# Minibinder variants against a stress-response A/B barrel protein

The target was a stress-response A/B barrel domain-containing protein from Bacillota.

Target sequence: MKHCILAKYTADAYSRRAELLPRVREIFSAAAEIPGVTGAEVFPNCVDRSNRYDVLIVLEMARDALAAYDESAMHHRWKDEFGPLLEQKAIFDFE

Starting binder: QRRGEKLTRSEQIESIVDALFAAIRFMAGGPPTESEIERVYAAARAAVDAAESGSNRDSDADS

Computed backbone of the complex, before any changes:
């Protein structure tokens, strides 16, 4: 299963998107340590238009690993650090 | 077409939908299924509605 997170920065955080990207990658580099998670990929947006989201994050995991992901230290770190910096997010799971 | 341009609700929904369809095509190697199309639009509407209500502040368990 792919667990997809599409995130859009606030206007203020957007100006720092290049310096924030290494931190996003560092946080999600720990995802493979979660039981049932095999990895994560981070894709920054490459087209600077107002109708774009800023980051796509894709985790590869077993469907029953969502609870372990929810409770993980890296997920809490993601929410604590980036939650105040995002104005929109969308979540989608697919096979 | 620069950051800060206002978008209608429909334009915001389509922006999310386009990104999710691209992710599905790239990662799954094929077009989205009919069920995935319906679920993608539902997720896009939920994201836009959450942003409008100001409830988009990290209460989601798995986001």
């Amino acid at each position: 299963m792919k667990h997809c997170i599409l995130a859009k920065y606030t206007a203020d955080a957007y100006s720092r998107r290049a310096e924030l990207l290494p931190r996003v990658r560092e946080i999600f580099s720990a995802a493979a340590e979660i039981p049932g998670v095999t990895g994560a990929e981070v894709f920054p947006n490459c087209v600077d238009r107002s109708n774009r989201y800023d980051v796509l994050i894709v985790l590869e995991m077993a469907r029953d690993a969502l609870a372990a992901y929810d409770e993980s230290a890296m997920h809490h770190r993601w929410k604590d650090e980036f939650g105040p910096l995002l104005e929109q997010k969308a979540i989608f799971d697919f096979e | 077409q620069r950051r800060g341009e206002k978008l209608t609700r429909s334009e915001q929904i389509e922006s999310i939908v386009d990104a999710l369809f691209a992710a599905i095509r790239f990662m799954a190697g094929g077009p989205p299924t009919e069920s995935e199309i319906e679920r993608v639009y539902a997720a896009a509407r939920a994201a836009v509605d959450a942003a409008e209500s100001g409830s988009n502040r990290d209460s989601d368990a798995d986001s």

All structures and binding outcomes here came from computed predictions, not from measurement.

## Candidate 1: asparagine 56 to phenylalanine, aspartate 60 to asparagine

Predicted affinity stayed about level with these two binder swaps. The start had no reliable placement on the target, whereas here Phe56 rested against target Leu86, Glu87 and Lys89, and Asn60 grazed target Lys79. These loop contacts brought no net gain, so the start remained the working design.

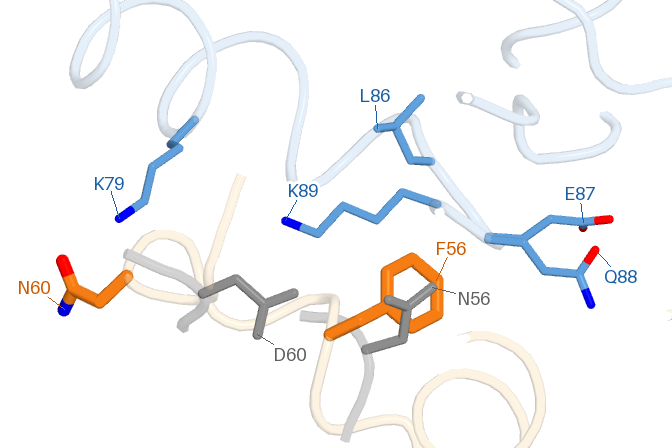
Asparagine 56 to phenylalanine and aspartate 60 to asparagine, with old side chains gray, new ones orange, and target residues including Lys79, Leu86, Glu87 and Lys89 blue. Here and below, any dashes link polar atoms that lie close in one sampled model; some don't hold up in repeat predictions, and the text doesn't count them.

## Candidate 2: glutamine 1 to methionine

Methionine at the binder's N-terminus left predicted affinity essentially unchanged. Neither version could be placed with confidence, leaving no contacts to compare, and the swap was dropped.

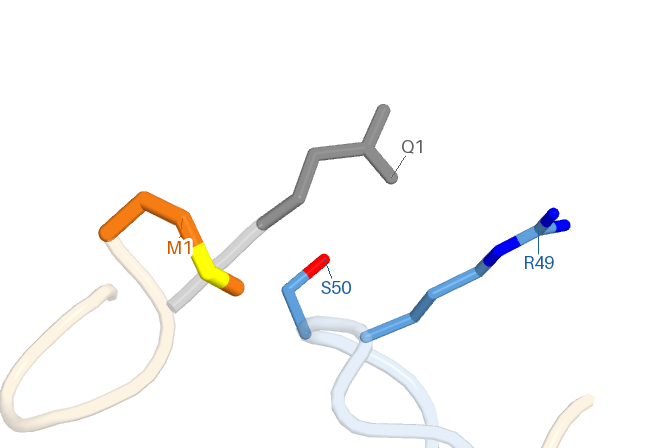
Glutamine 1 to methionine near target Arg49 and Ser50, with the old binder overlaid on the new pose.

## Candidate 3: methionine 27 to arginine

Predicted affinity decreased. The swap put a charge in place of a hydrophobic side chain on the binder's first helix, but both poses were too uncertain to explain the loss. Met27 stayed.

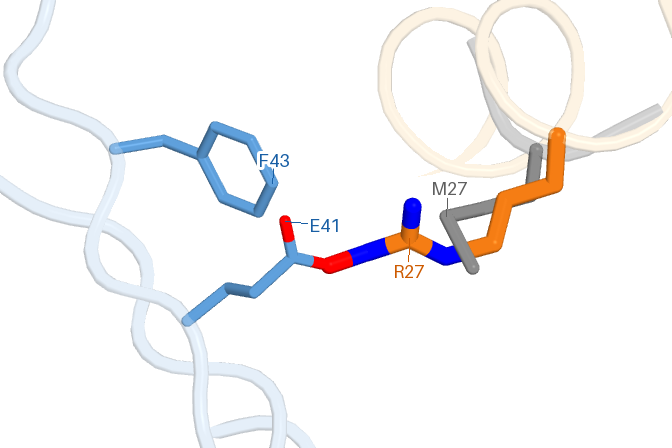
Methionine 27 to arginine near target Glu41 and Phe43, with the old binder overlaid on the new pose.

## Candidate 4: alanine 28 to phenylalanine, arginine 39 to tyrosine

Together, these swaps decreased predicted affinity. Each binder helix gained an aromatic ring, yet no dependable pose emerged. Neither swap could be blamed individually, and both were discarded.

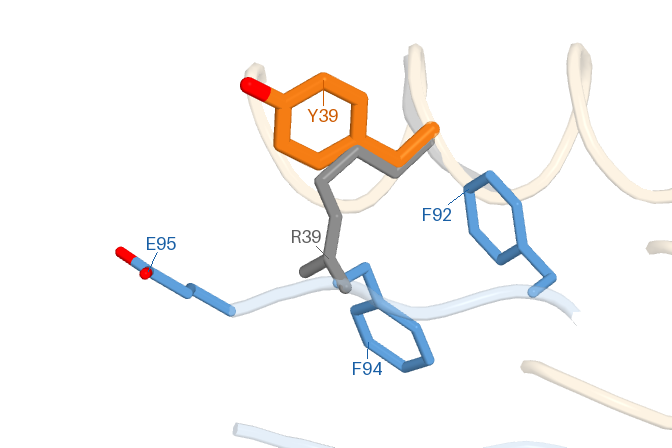
Arginine 39 to tyrosine near target Phe92, Phe94 and Glu95, with the old binder overlaid on the new pose.

## Candidate 5: glutamine 12 to glutamate

A large increase in predicted affinity followed. The binder now took a well-defined position, with Glu12 on its first helix forming a salt bridge to target Lys8 while hydrogen bonding to and lying against target Tyr53. Glutamate is about the size of glutamine, so the new negative charge probably made the difference. This became the working design.

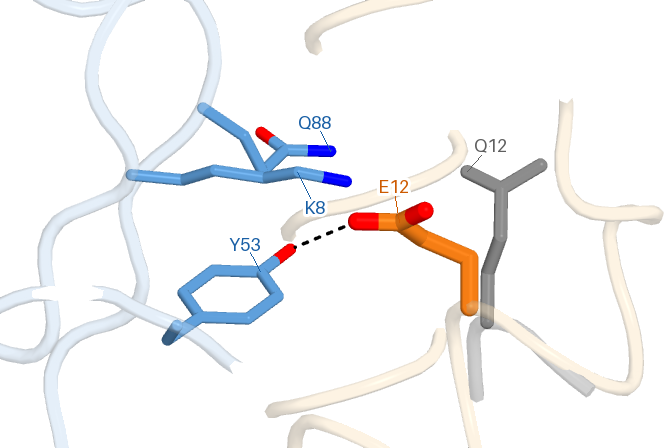
Glutamine 12 to glutamate, with target Lys8, Tyr53 and Gln88.

## Candidate 6: arginine 39 to alanine

Predicted affinity decreased sharply. Arg39, on the binder's second helix, had lain against target Phe92 and hydrogen bonded to the backbone of target Asp93. Alanine has neither the reach nor the side-chain donors for that job, which may explain why the pose became unreliable. Arg39 was retained.

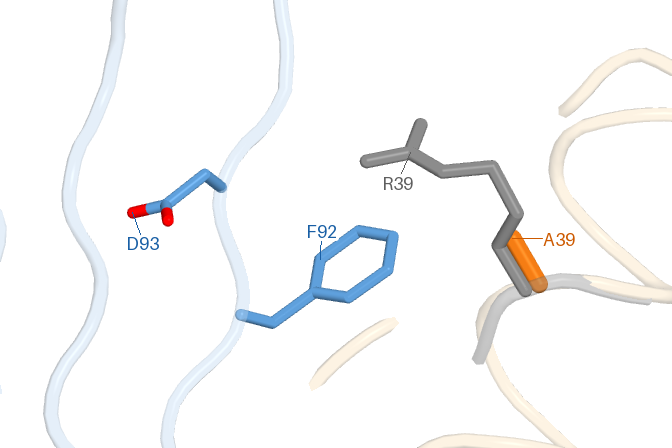
Arginine 39 to alanine, with target Phe92 and Asp93.

## Candidate 7: isoleucine 16 to tyrosine

This first-helix swap caused a steep decrease in predicted affinity. Binder Ile16 had nestled among target Leu6, Tyr53 and Ala90, but with tyrosine no trustworthy complex was modelled. The ring was probably too large for the space, and the swap was rejected.

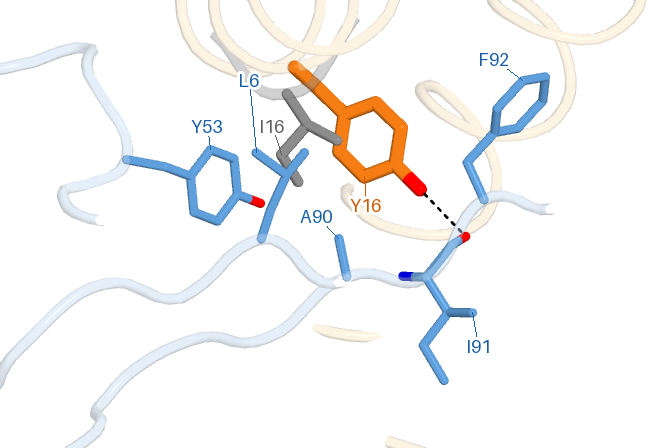
Isoleucine 16 to tyrosine, with target Leu6, Tyr53, Ala90 and Phe92.

## Candidate 8: arginine 2 to valine, arginine 39 to lysine

Replacing both arginines greatly decreased predicted affinity. Binder Arg2 had leaned on the target loop at Arg49 and Ser50, and binder Arg39 had engaged target Phe92 and Asp93. Without them the placement was uncertain, even though lysine preserved the charge at 39. The two effects could not be separated, and neither swap was kept.

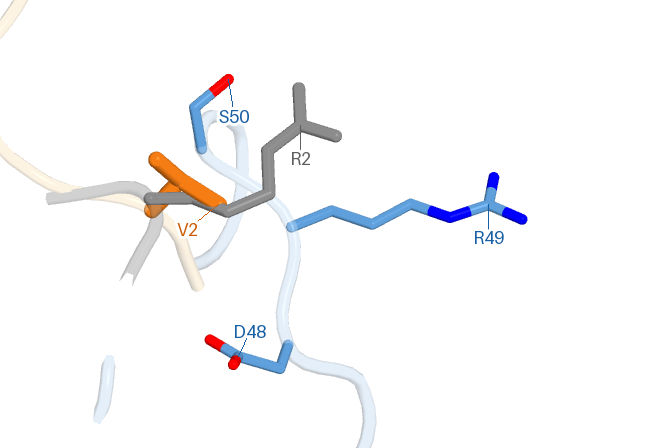
Arginine 2 to valine, with target Asp48, Arg49 and Ser50.

## Candidate 9: alanine 43 to valine

Predicted affinity decreased by a wide margin. Ala43, on the binder's second helix, had only brushed target Ile91 and Phe92, yet valine left the pose in doubt. Its branched side chain may have crowded the interface or strained the helix, as valine favors helices less than alanine does. Ala43 stayed.

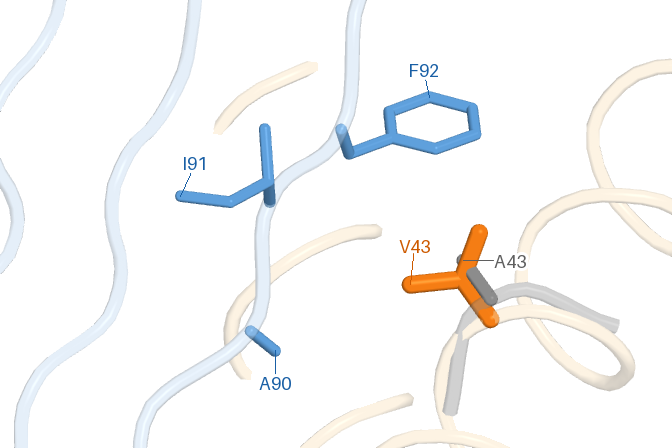
Alanine 43 to valine, with target Ala90, Ile91 and Phe92.

## Candidate 10: glutamate 12 to aspartate

Predicted affinity held roughly steady. The shorter Asp12 kept the hydrogen bond to target Tyr53 but lost the packing against it and the salt bridge to target Lys8. This suggested that an acidic group here mattered more than that particular bridge. The working design kept Glu12.

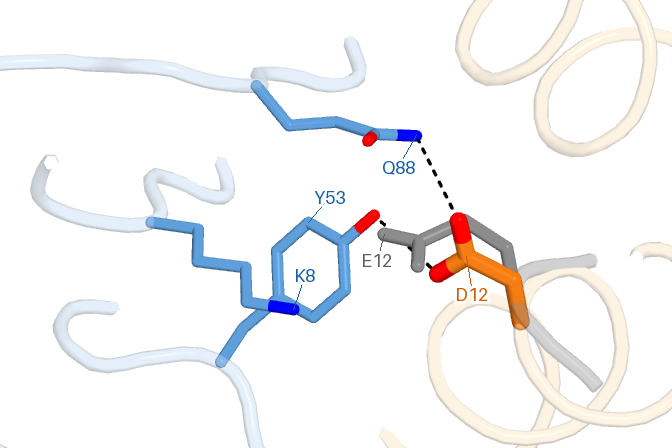
Glutamate 12 to aspartate, with target Lys8, Tyr53 and Gln88.

## Candidate 11: glutamine 1 to isoleucine

Isoleucine at the binder's N-terminus increased predicted affinity. Gln1 had made only glancing contact with target Ala11, whereas Ile1 settled against Tyr14 on a target helix. Covering that aromatic ring with a nonpolar side chain plausibly supplied the gain, and the swap was carried forward.

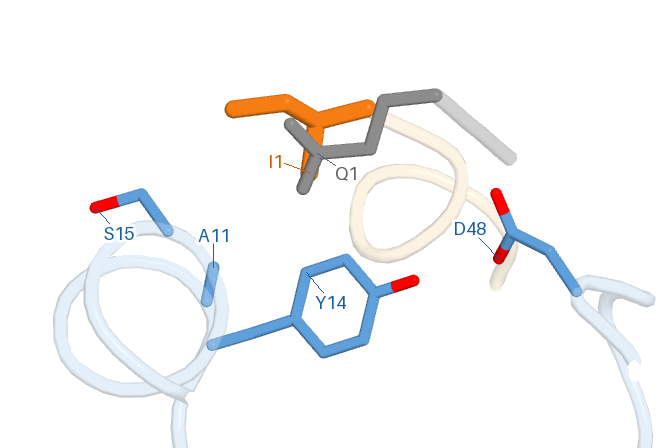
Glutamine 1 to isoleucine, with target Ala11, Tyr14, Ser15 and Asp48.

## Candidate 12: alanine 47 to arginine

The result was a large decrease in predicted affinity. Ala47, on the binder's second helix, had sat against target Ala90 and made a backbone hydrogen bond to target Gln88. With arginine the binder had no convincing placement, probably because so close an approach left little room. The swap was dropped.

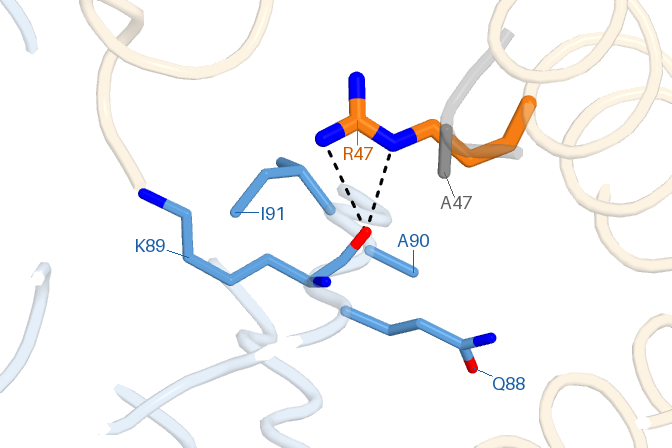
Alanine 47 to arginine, with target Gln88, Lys89, Ala90 and Ile91.

## Candidate 13: methionine 27 to phenylalanine

Predicted affinity increased. Binder Phe27 kept methionine's contacts with target Lys2, Val58 and Phe94 and also reached target Phe43, so the ring seemed to fill this largely hydrophobic patch of sheet better. Elsewhere, binder Ile1 gained contact with target Asp48, while binder Ala23 lost contact with target Leu56. Phe27 joined the working design.

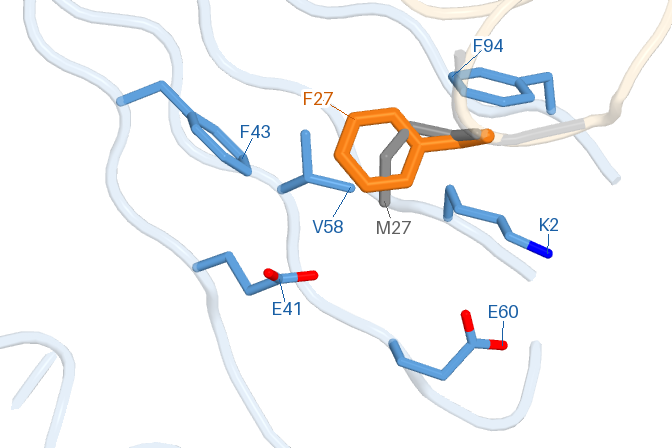
Methionine 27 to phenylalanine, with target Lys2, Phe43, Val58 and Phe94.

## Candidate 14: arginine 57 to glutamate

Reversing this charge made no appreciable difference to predicted affinity. Neither side chain at this binder loop position held a lasting contact with the target, consistent with the neutral outcome. Arg57 remained.

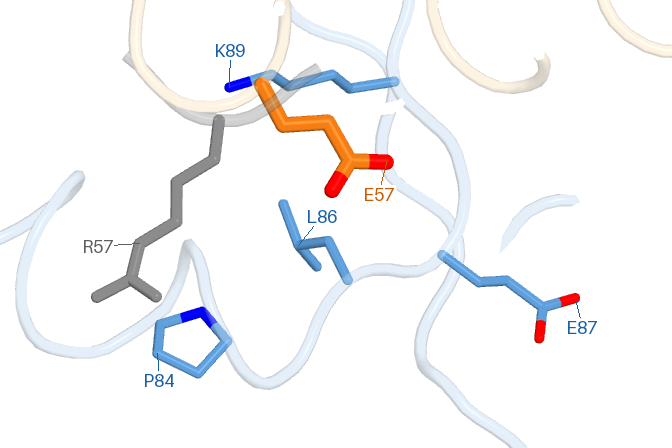
Arginine 57 to glutamate, with target Pro84, Leu86, Glu87 and Lys89.

## Candidate 15: isoleucine 24 to leucine

Predicted affinity decreased with this first-helix swap. Binder Ile24 had touched both target Phe92 and Phe94, but leucine reached only Phe94, suggesting that the position of the side-chain branch mattered. Binder Ile1 also lost contact with target Asp48. A potentially repulsive approach of binder Asp62 to target Asp70 disappeared too, apparently without compensating. Ile24 was retained.

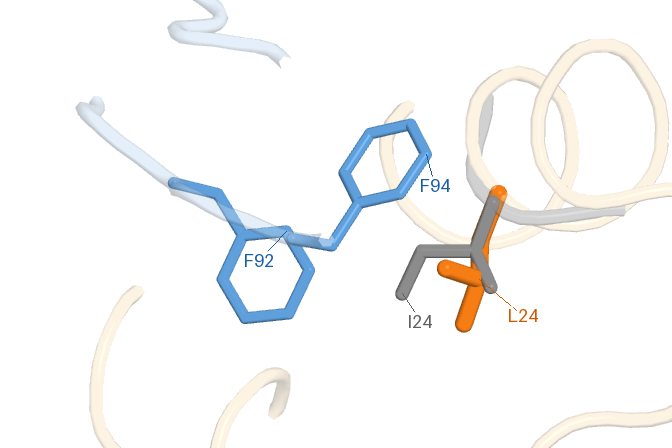
Isoleucine 24 to leucine, with target Phe92 and Phe94.

## Candidate 16: isoleucine 16 to threonine, asparagine 56 to leucine

The pair increased predicted affinity. Binder Thr16 gave up isoleucine's contacts with target Leu6 and Ala90, but stayed against target Tyr53 and added a hydrogen bond to it. In the binder's tail, Leu56 lay along target Glu87 and Lys89, where asparagine had only skimmed Lys89.

Nearby, binder Ser15 met target Asn51 and binder Leu20 met target Leu6, while binder Glu12 lost its links to target Lys8 and Tyr53. The new hydroxyl, the nonpolar tail contact or this rearrangement could each have helped, so neither swap earned sole credit. Both were carried forward.

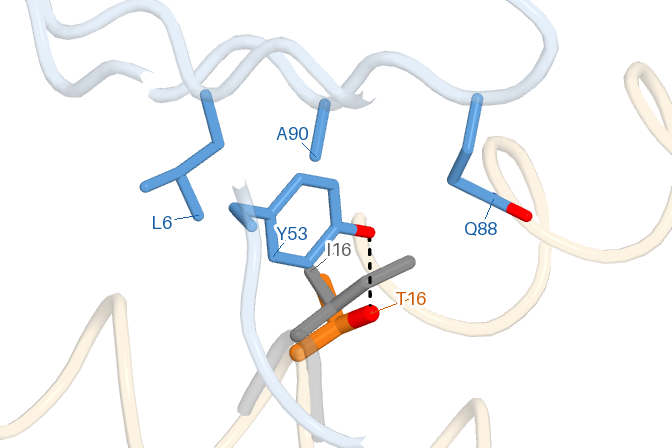
Isoleucine 16 to threonine, with target Leu6, Tyr53, Gln88 and Ala90.

## Candidate 17: alanine 47 to glutamine

Glutamine here decreased predicted affinity. Binder Gln47 still touched target Ala90, but the backbone hydrogen bond to target Gln88 was gone, and binder Arg3 came close to the similarly charged target Lys8. As with arginine, a longer side chain probably disturbed the helix's close approach. Ala47 stayed.

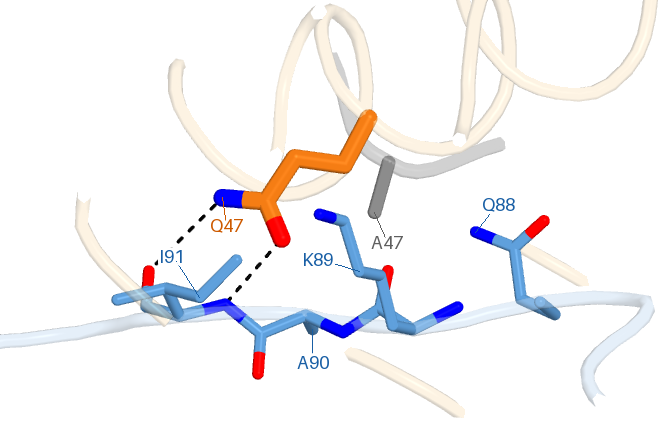
Alanine 47 to glutamine, with target Gln88, Lys89, Ala90 and Ile91.

## The final design

Candidate 16 ranked best overall, with a large increase in predicted affinity over the start. It carried glutamine 1 to isoleucine, glutamine 12 to glutamate, isoleucine 16 to threonine, methionine 27 to phenylalanine and asparagine 56 to leucine.

Final sequence: IRRGEKLTRSEEIESTVDALFAAIRFFAGGPPTESEIERVYAAARAAVDAAESGSLRDSDADS

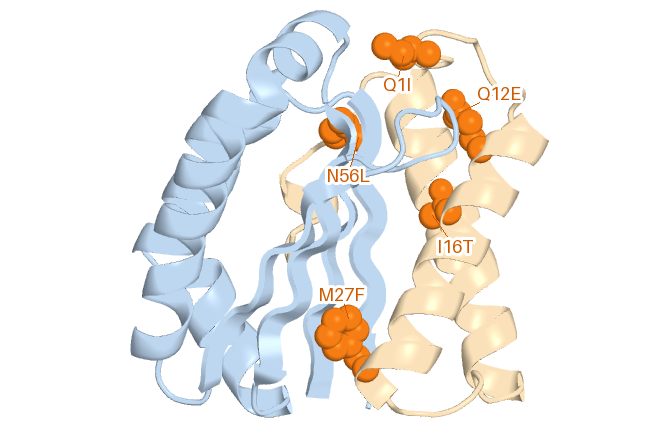
The whole final complex, with the target pale blue, the binder pale orange and side chains that differ from the start as orange spheres.

## What this target wants from a binder

The predictions favored hydrophobic coverage of the target's sheet around Leu6, Phe43, Val58, Phe92 and Phe94. Binder Ala19, Leu20, Ile24, Phe27, Ala28 and Val40 supplied it, with isoleucine preferred over leucine at 24 and an aromatic ring over methionine at 27. Binder Arg39 combined packing against target Phe92 with a hydrogen bond to the target backbone.

Near target Tyr53, the models favored an acidic residue at binder position 12, although its direct contacts did not persist in the final complex. Threonine at 16 was favored jointly with leucine at 56, which covered target Glu87 and Lys89. Isoleucine was preferred over glutamine at binder position 1, near target Tyr14.

The predictions argued against enlarging binder Ala43 or Ala47, placing a bulky ring at 16, introducing arginine at 27, or giving up Arg39.